The target, a DUF2007 domain-containing protein from Saprospiraceae (possibly just one domain of it): MEGWKKIMTIKDNYLAELKRVFLSKNGIDAMLMSKSQESIKFSLNGIDLYVREGQFEIASILLFENEED

The starting binder, the heavy and light variable domains of an antibody: VH: EVQLLESGGGLVQPGGSLRLSCAASGFTLTTALMSWVRQAPGKGLEWVSSISFGEGTTYYADSVKGRFTISRDNSKNTLYLQMNSLRAEDTAVYYCARLNPTSKRSTIVEIVWGQGTTVTVSS VL: QAVLTQPASLSASPGASASLTCTLRSGFSLRGYDFYWYQQKPGSPPQYLLRYGSDSNKQQGSGVPSRFSGSKDASANAGILLISGLQSEDEADYYCMIFHNSRLVFGGGTKLTVL

The site centred on a target helix running from Glu57 to Asn66, with hydrophobic Ile58, Ile61 and Phe64 beside acidic Glu65. The heavy chain lay against this helix, while the light chain met its first turn and the preceding loop, Glu53 to Gln55. Binder residues are marked heavy or light and numbered sequentially along each chain; unmarked residues are the target's.

All structures and outcomes here were computed, not measured. Each mutant was made from, and compared with, the best design so far, called the incumbent.

## Mutant 1: heavy 53, light 34

Tyrosine in place of heavy Phe53, with asparagine in place of light Asp34, was predicted to be strongly deleterious. The phenylalanine had rested on Ser60, Ile61 and Phe64, and the aspartate had hydrogen-bonded to Gln55. Burying a hydroxyl or removing a charge may have been costly, but no reliable complex emerged to show which.

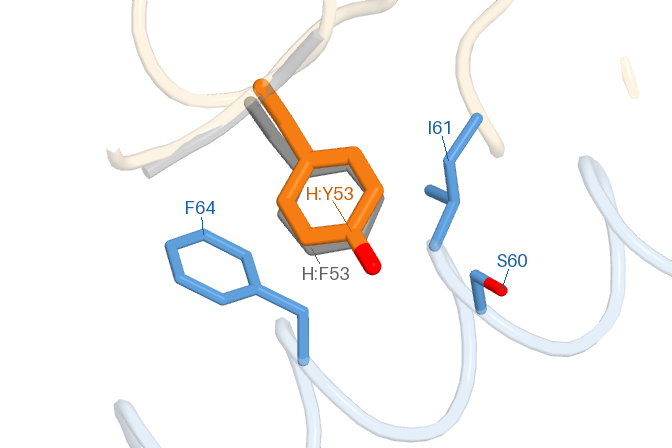
Tyrosine (orange) in place of heavy Phe53 (gray), with target Ser60, Ile61 and Phe64 (blue). Here and below, any dashes link polar atoms that lie close in one sampled model; a bond that most other predictions lack is treated as absent in the text.

## Mutant 2: heavy 100 and 104

With glycine in place of heavy Asn100 and proline in place of heavy Lys104, predicted affinity was higher. Both new residues only grazed the target, but the heavy Arg105 backbone gained a hydrogen bond to Glu65, and heavy Thr107 reached Phe22 and Asn26. Glycine permits unusual backbone angles and proline restricts them, so the pair may have reshaped the third heavy loop. This mutant became the incumbent.

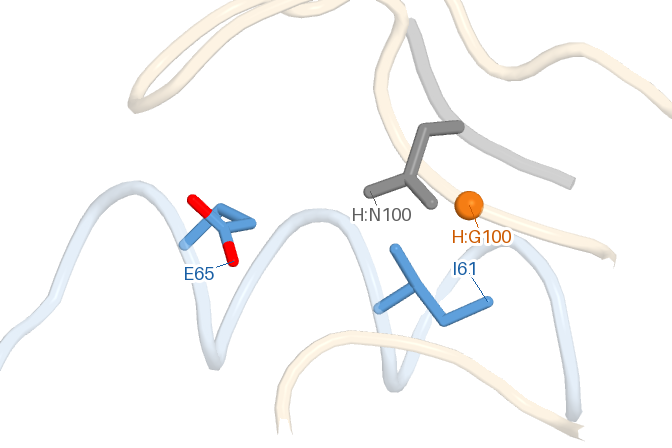
Glycine in place of heavy Asn100, with target Ile61 and Glu65.

## Mutant 3: heavy 100, light 31

Asparagine back in place of heavy Gly100, plus leucine in place of light Arg31, sent computed binding sharply down. The asparagine contacted Ile61 and Glu65, but heavy Arg105 lost its bond to Glu65 and heavy Thr107 left Phe22. Leucine gave up the arginine's salt bridge to Asp29 and found no steady partner. Either edit could have been responsible.

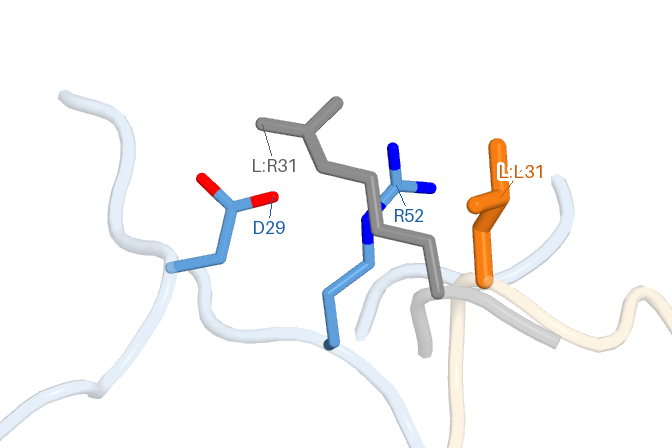
Leucine in place of light Arg31, with target Asp29 and Arg52.

## Mutant 4: light 99

Isoleucine in place of light Phe99 was predicted to weaken binding. Both side chains lay against Glu57, but despite some gains elsewhere, heavy Leu33, heavy Val109 and light Arg51 lost contacts with the helix. The flat ring may have seated the helix better than a branched chain could.

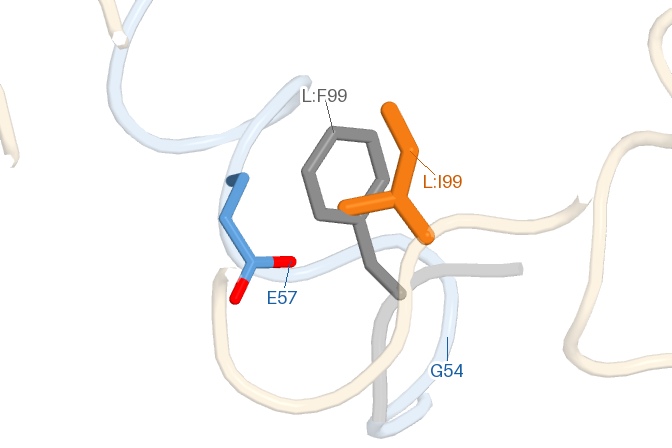
Isoleucine in place of light Phe99, with target Gly54 and Glu57.

## Mutant 5: light 31 and 51

Tyrosine in place of light Arg31 and isoleucine in place of light Arg51 had a negative predicted effect. Tyrosine removed a positive charge near Arg52 and packed against it, but traded the Asp29 salt bridge for a hydrogen bond. The shorter isoleucine, at a framework position, scarcely reached Ile58, where arginine had packed. Heavy Val109 also slipped off Ile61 and Leu62.

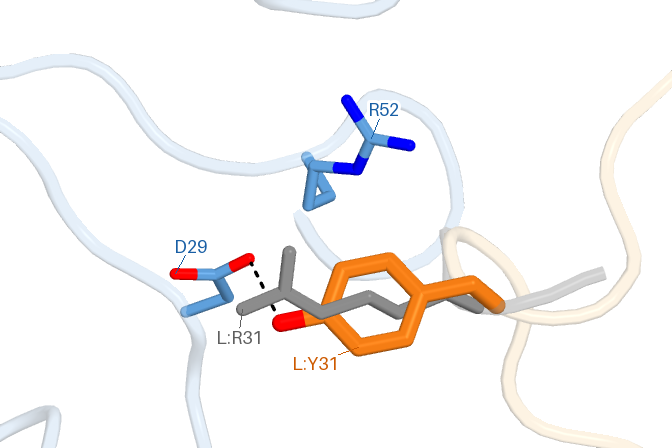
Tyrosine in place of light Arg31, with target Asp29 and Arg52.

## Mutant 6: light 99

With arginine in place of light Phe99, predicted affinity was far lower. A positive charge beside Glu57 might look attractive, but the binder could no longer be placed reliably. The ring's packing probably mattered more than a possible charge pair.

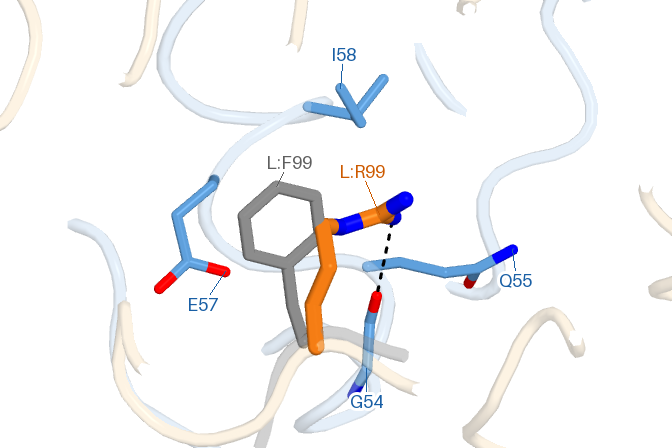
Arginine in place of light Phe99, with target Gly54, Gln55, Glu57 and Ile58.

## Mutant 7: heavy 105

Serine in place of heavy Arg105 was predicted to be deleterious. The backbone hydrogen bond to Glu65 faded to a marginal contact, and heavy Thr107 left Asn26. Serine has the same backbone atoms, so the long, positive side chain may have helped hold the loop near the target's acidic tail.

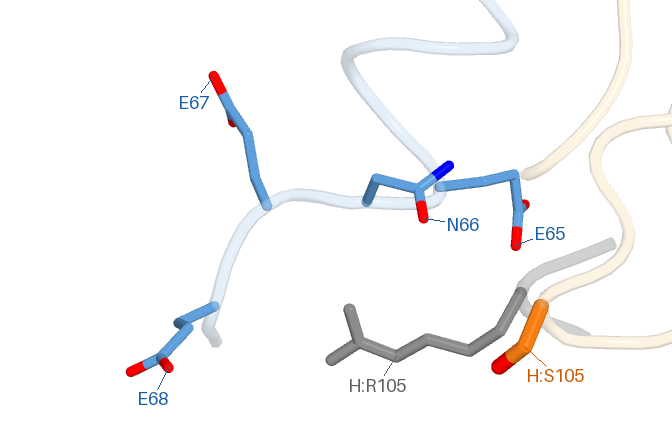
Serine in place of heavy Arg105, with target Glu65, Asn66, Glu67 and Glu68.

## Mutant 8: heavy 105, light 101

Lysine in place of heavy Arg105, together with isoleucine in place of light Asn101, was predicted to weaken binding greatly. Lysine kept the backbone bond to Glu65 and added bonds to the backbones of Glu65 and Glu67. Isoleucine lost the backbone bond that asparagine had made to Glu53. That made the light edit the likelier cause, though neither was tested alone.

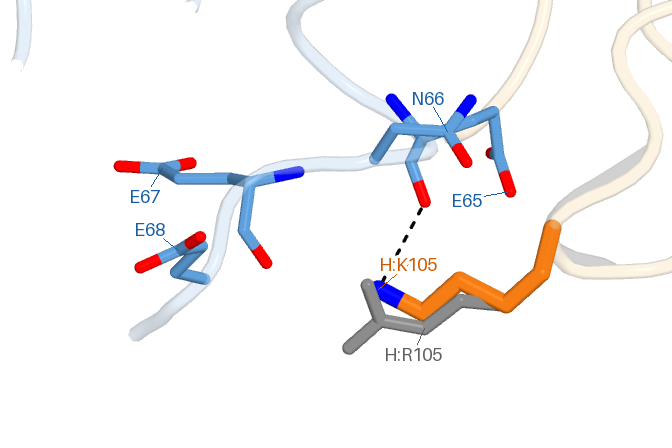
Lysine in place of heavy Arg105, with target Glu65, Asn66, Glu67 and Glu68.

## Mutant 9: heavy 101, light 57

With arginine in place of heavy Pro101 and aspartate in place of light Asn57, computed binding went down. Proline had rested on Glu65; arginine instead bonded to the Leu62 backbone, and heavy Arg105 lost its bond to Glu65. Aspartate still touched Gly27 but no longer bonded to its backbone, plausibly because it lacks asparagine's hydrogen-bond donor.

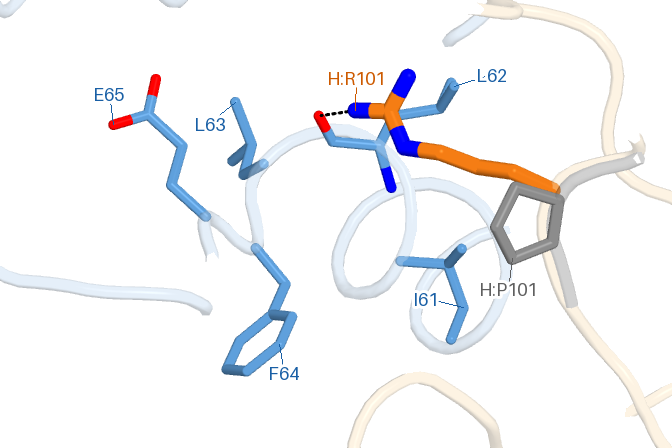
Arginine in place of heavy Pro101, with target Ile61 through Glu65.

## Mutant 10: heavy 105 and 107

Glutamate in place of heavy Arg105 and arginine in place of heavy Thr107 lowered predicted affinity. Glutamate lost hold of Glu65, perhaps repelled by the acidic tail. The new arginine kept only Phe22 of the three residues the compact threonine had touched, giving up Asn26 and Leu62.

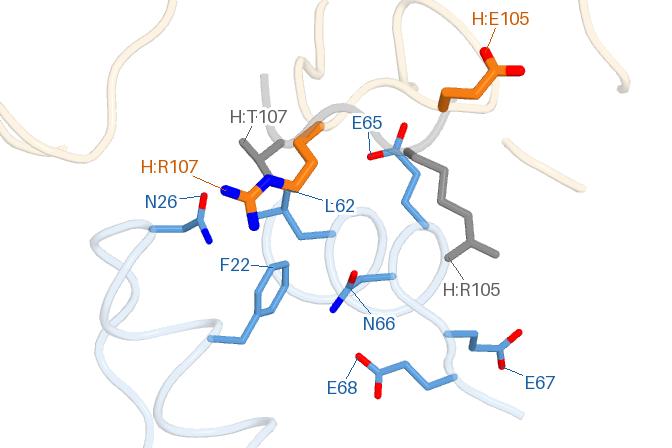
Arginine in place of heavy Thr107 and glutamate in place of heavy Arg105, with target Phe22, Asn26, Leu62 and Glu65 through Glu68.

## Mutant 11: light 99

For lysine in place of light Phe99, the predicted effect was strongly negative. As with arginine, no dependable complex was modelled. Together these results suggested that this position needed nonpolar bulk, even though its partner was the acidic Glu57.

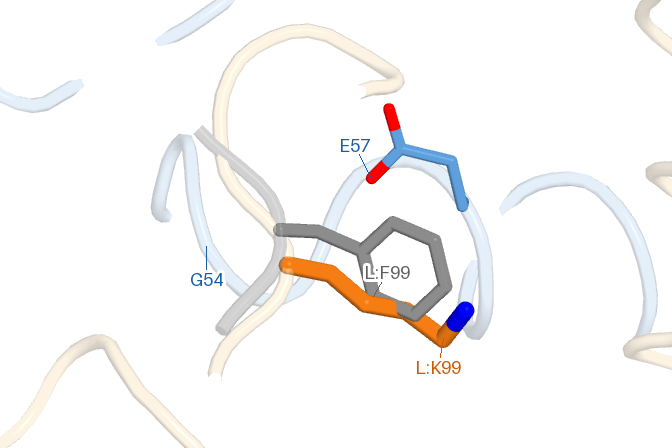
Lysine in place of light Phe99, with target Gly54 and Glu57.

## Mutant 12: heavy 106

Leucine in place of heavy Ser106 made predicted affinity much lower. Serine had only brushed Leu62 and Asn66, and leucine made no lasting contact, yet neighbouring heavy Arg105 lost its bond to Glu65. A small, polar residue here may have supported the loop's shape.

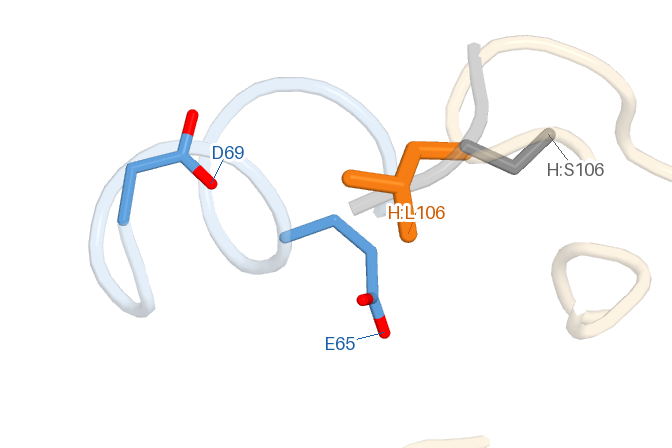
Leucine in place of heavy Ser106, with target Glu65 and Asp69.

## Mutant 13: heavy 99, light 36

Isoleucine in place of heavy Leu99, with arginine in place of light Tyr36, was predicted to be roughly neutral. Isoleucine preserved the packing on Ile61, and arginine settled against Ile58, which tyrosine had hardly reached. Such gains may have offset losses that included the bond from heavy Arg105 to Glu65. The incumbent stayed.

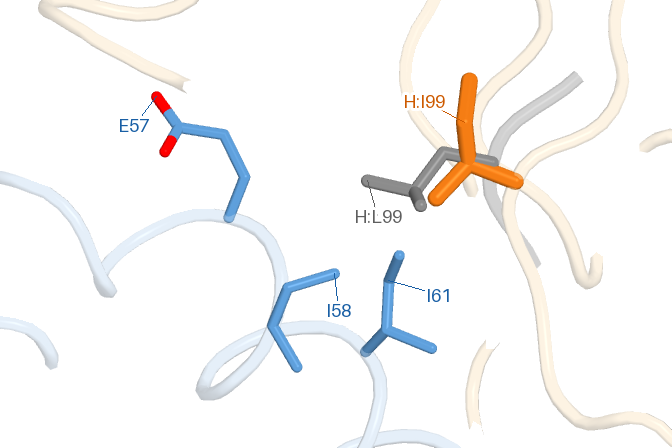
Isoleucine in place of heavy Leu99, with target Glu57, Ile58 and Ile61.

## Mutant 14: heavy 53

Leucine in place of heavy Phe53 was predicted to strengthen binding. It covered the same Ser60, Ile61 and Phe64, while heavy Leu99 reached Glu57 and heavy Pro101 reached Ile61, although light Asn57 lost its bond to Gly27. A smaller hydrophobic side chain may have let the helix fit more snugly. The edit was carried forward.

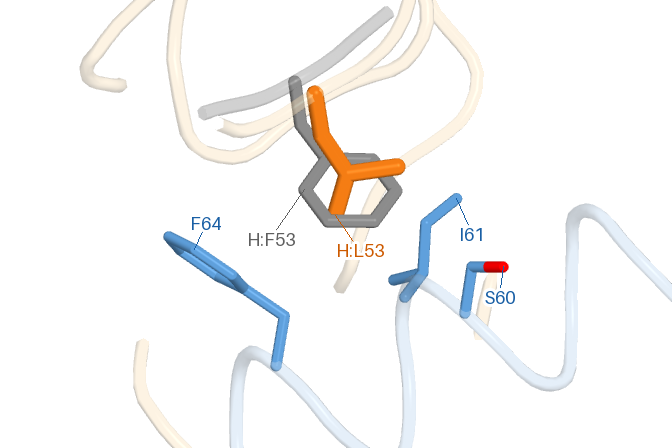
Leucine in place of heavy Phe53, with target Ser60, Ile61 and Phe64.

## Mutant 15: heavy 103 and 111

Lysine in place of heavy Ser103, with phenylalanine in place of heavy Ile111, was predicted to be beneficial. Lysine, like serine, only skimmed Glu65, and neither residue at heavy 111 steadily touched the target. Long-range attraction to the acidic tail was possible, but the contacts did not explain the gain. Both edits were kept.

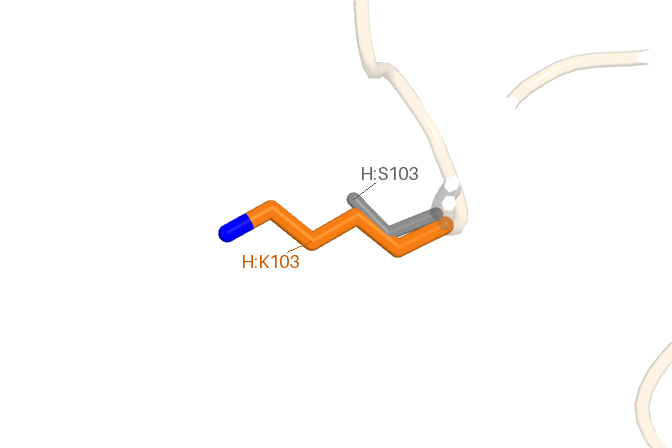
Lysine in place of heavy Ser103, with no target residue near enough to draw.

## The resulting design

Mutant 15 was the overall best, with predicted binding far above that of the start. It carried heavy Leu53, Gly100, Lys103, Pro104 and Phe111, with the light chain unchanged.

Its sequence: VH: EVQLLESGGGLVQPGGSLRLSCAASGFTLTTALMSWVRQAPGKGLEWVSSISLGEGTTYYADSVKGRFTISRDNSKNTLYLQMNSLRAEDTAVYYCARLGPTKPRSTIVEFVWGQGTTVTVSS VL: QAVLTQPASLSASPGASASLTCTLRSGFSLRGYDFYWYQQKPGSPPQYLLRYGSDSNKQQGSGVPSRFSGSKDASANAGILLISGLQSEDEADYYCMIFHNSRLVFGGGTKLTVL

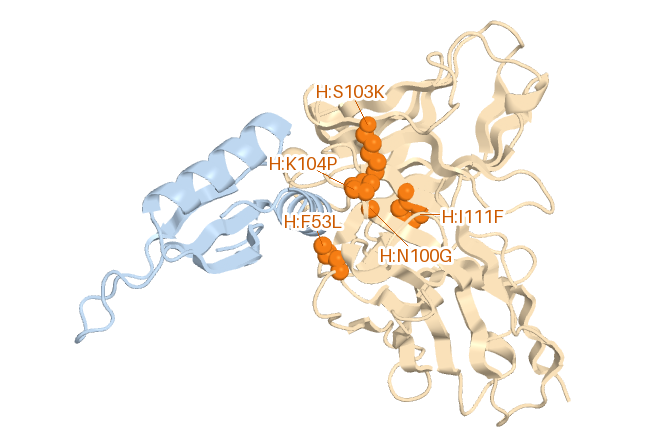
The final complex, with the target pale blue, the binder pale orange and side chains that differ from the start as orange spheres.

Against this target, the predictions favored hydrophobic cover for the helix: leucine at heavy 53, aliphatic residues at heavy 99 and 109, and phenylalanine at light 99. They also favored a third heavy loop that brought Arg105 to Glu65 and Thr107 to Phe22 and Leu62, apparently supported by heavy Gly100, Pro101, Pro104 and Ser106. The preferred light chain kept its polar links, from light Arg31 to Asp29, light Asp34 to Gln55 and the light Asn101 backbone to Glu53, though these positions were edited only in pairs with others.

The clearest things to avoid, by these predictions, were a positive charge at light 99, a bulky hydrophobic residue at heavy 106, and a short or possibly an acidic side chain at heavy 105.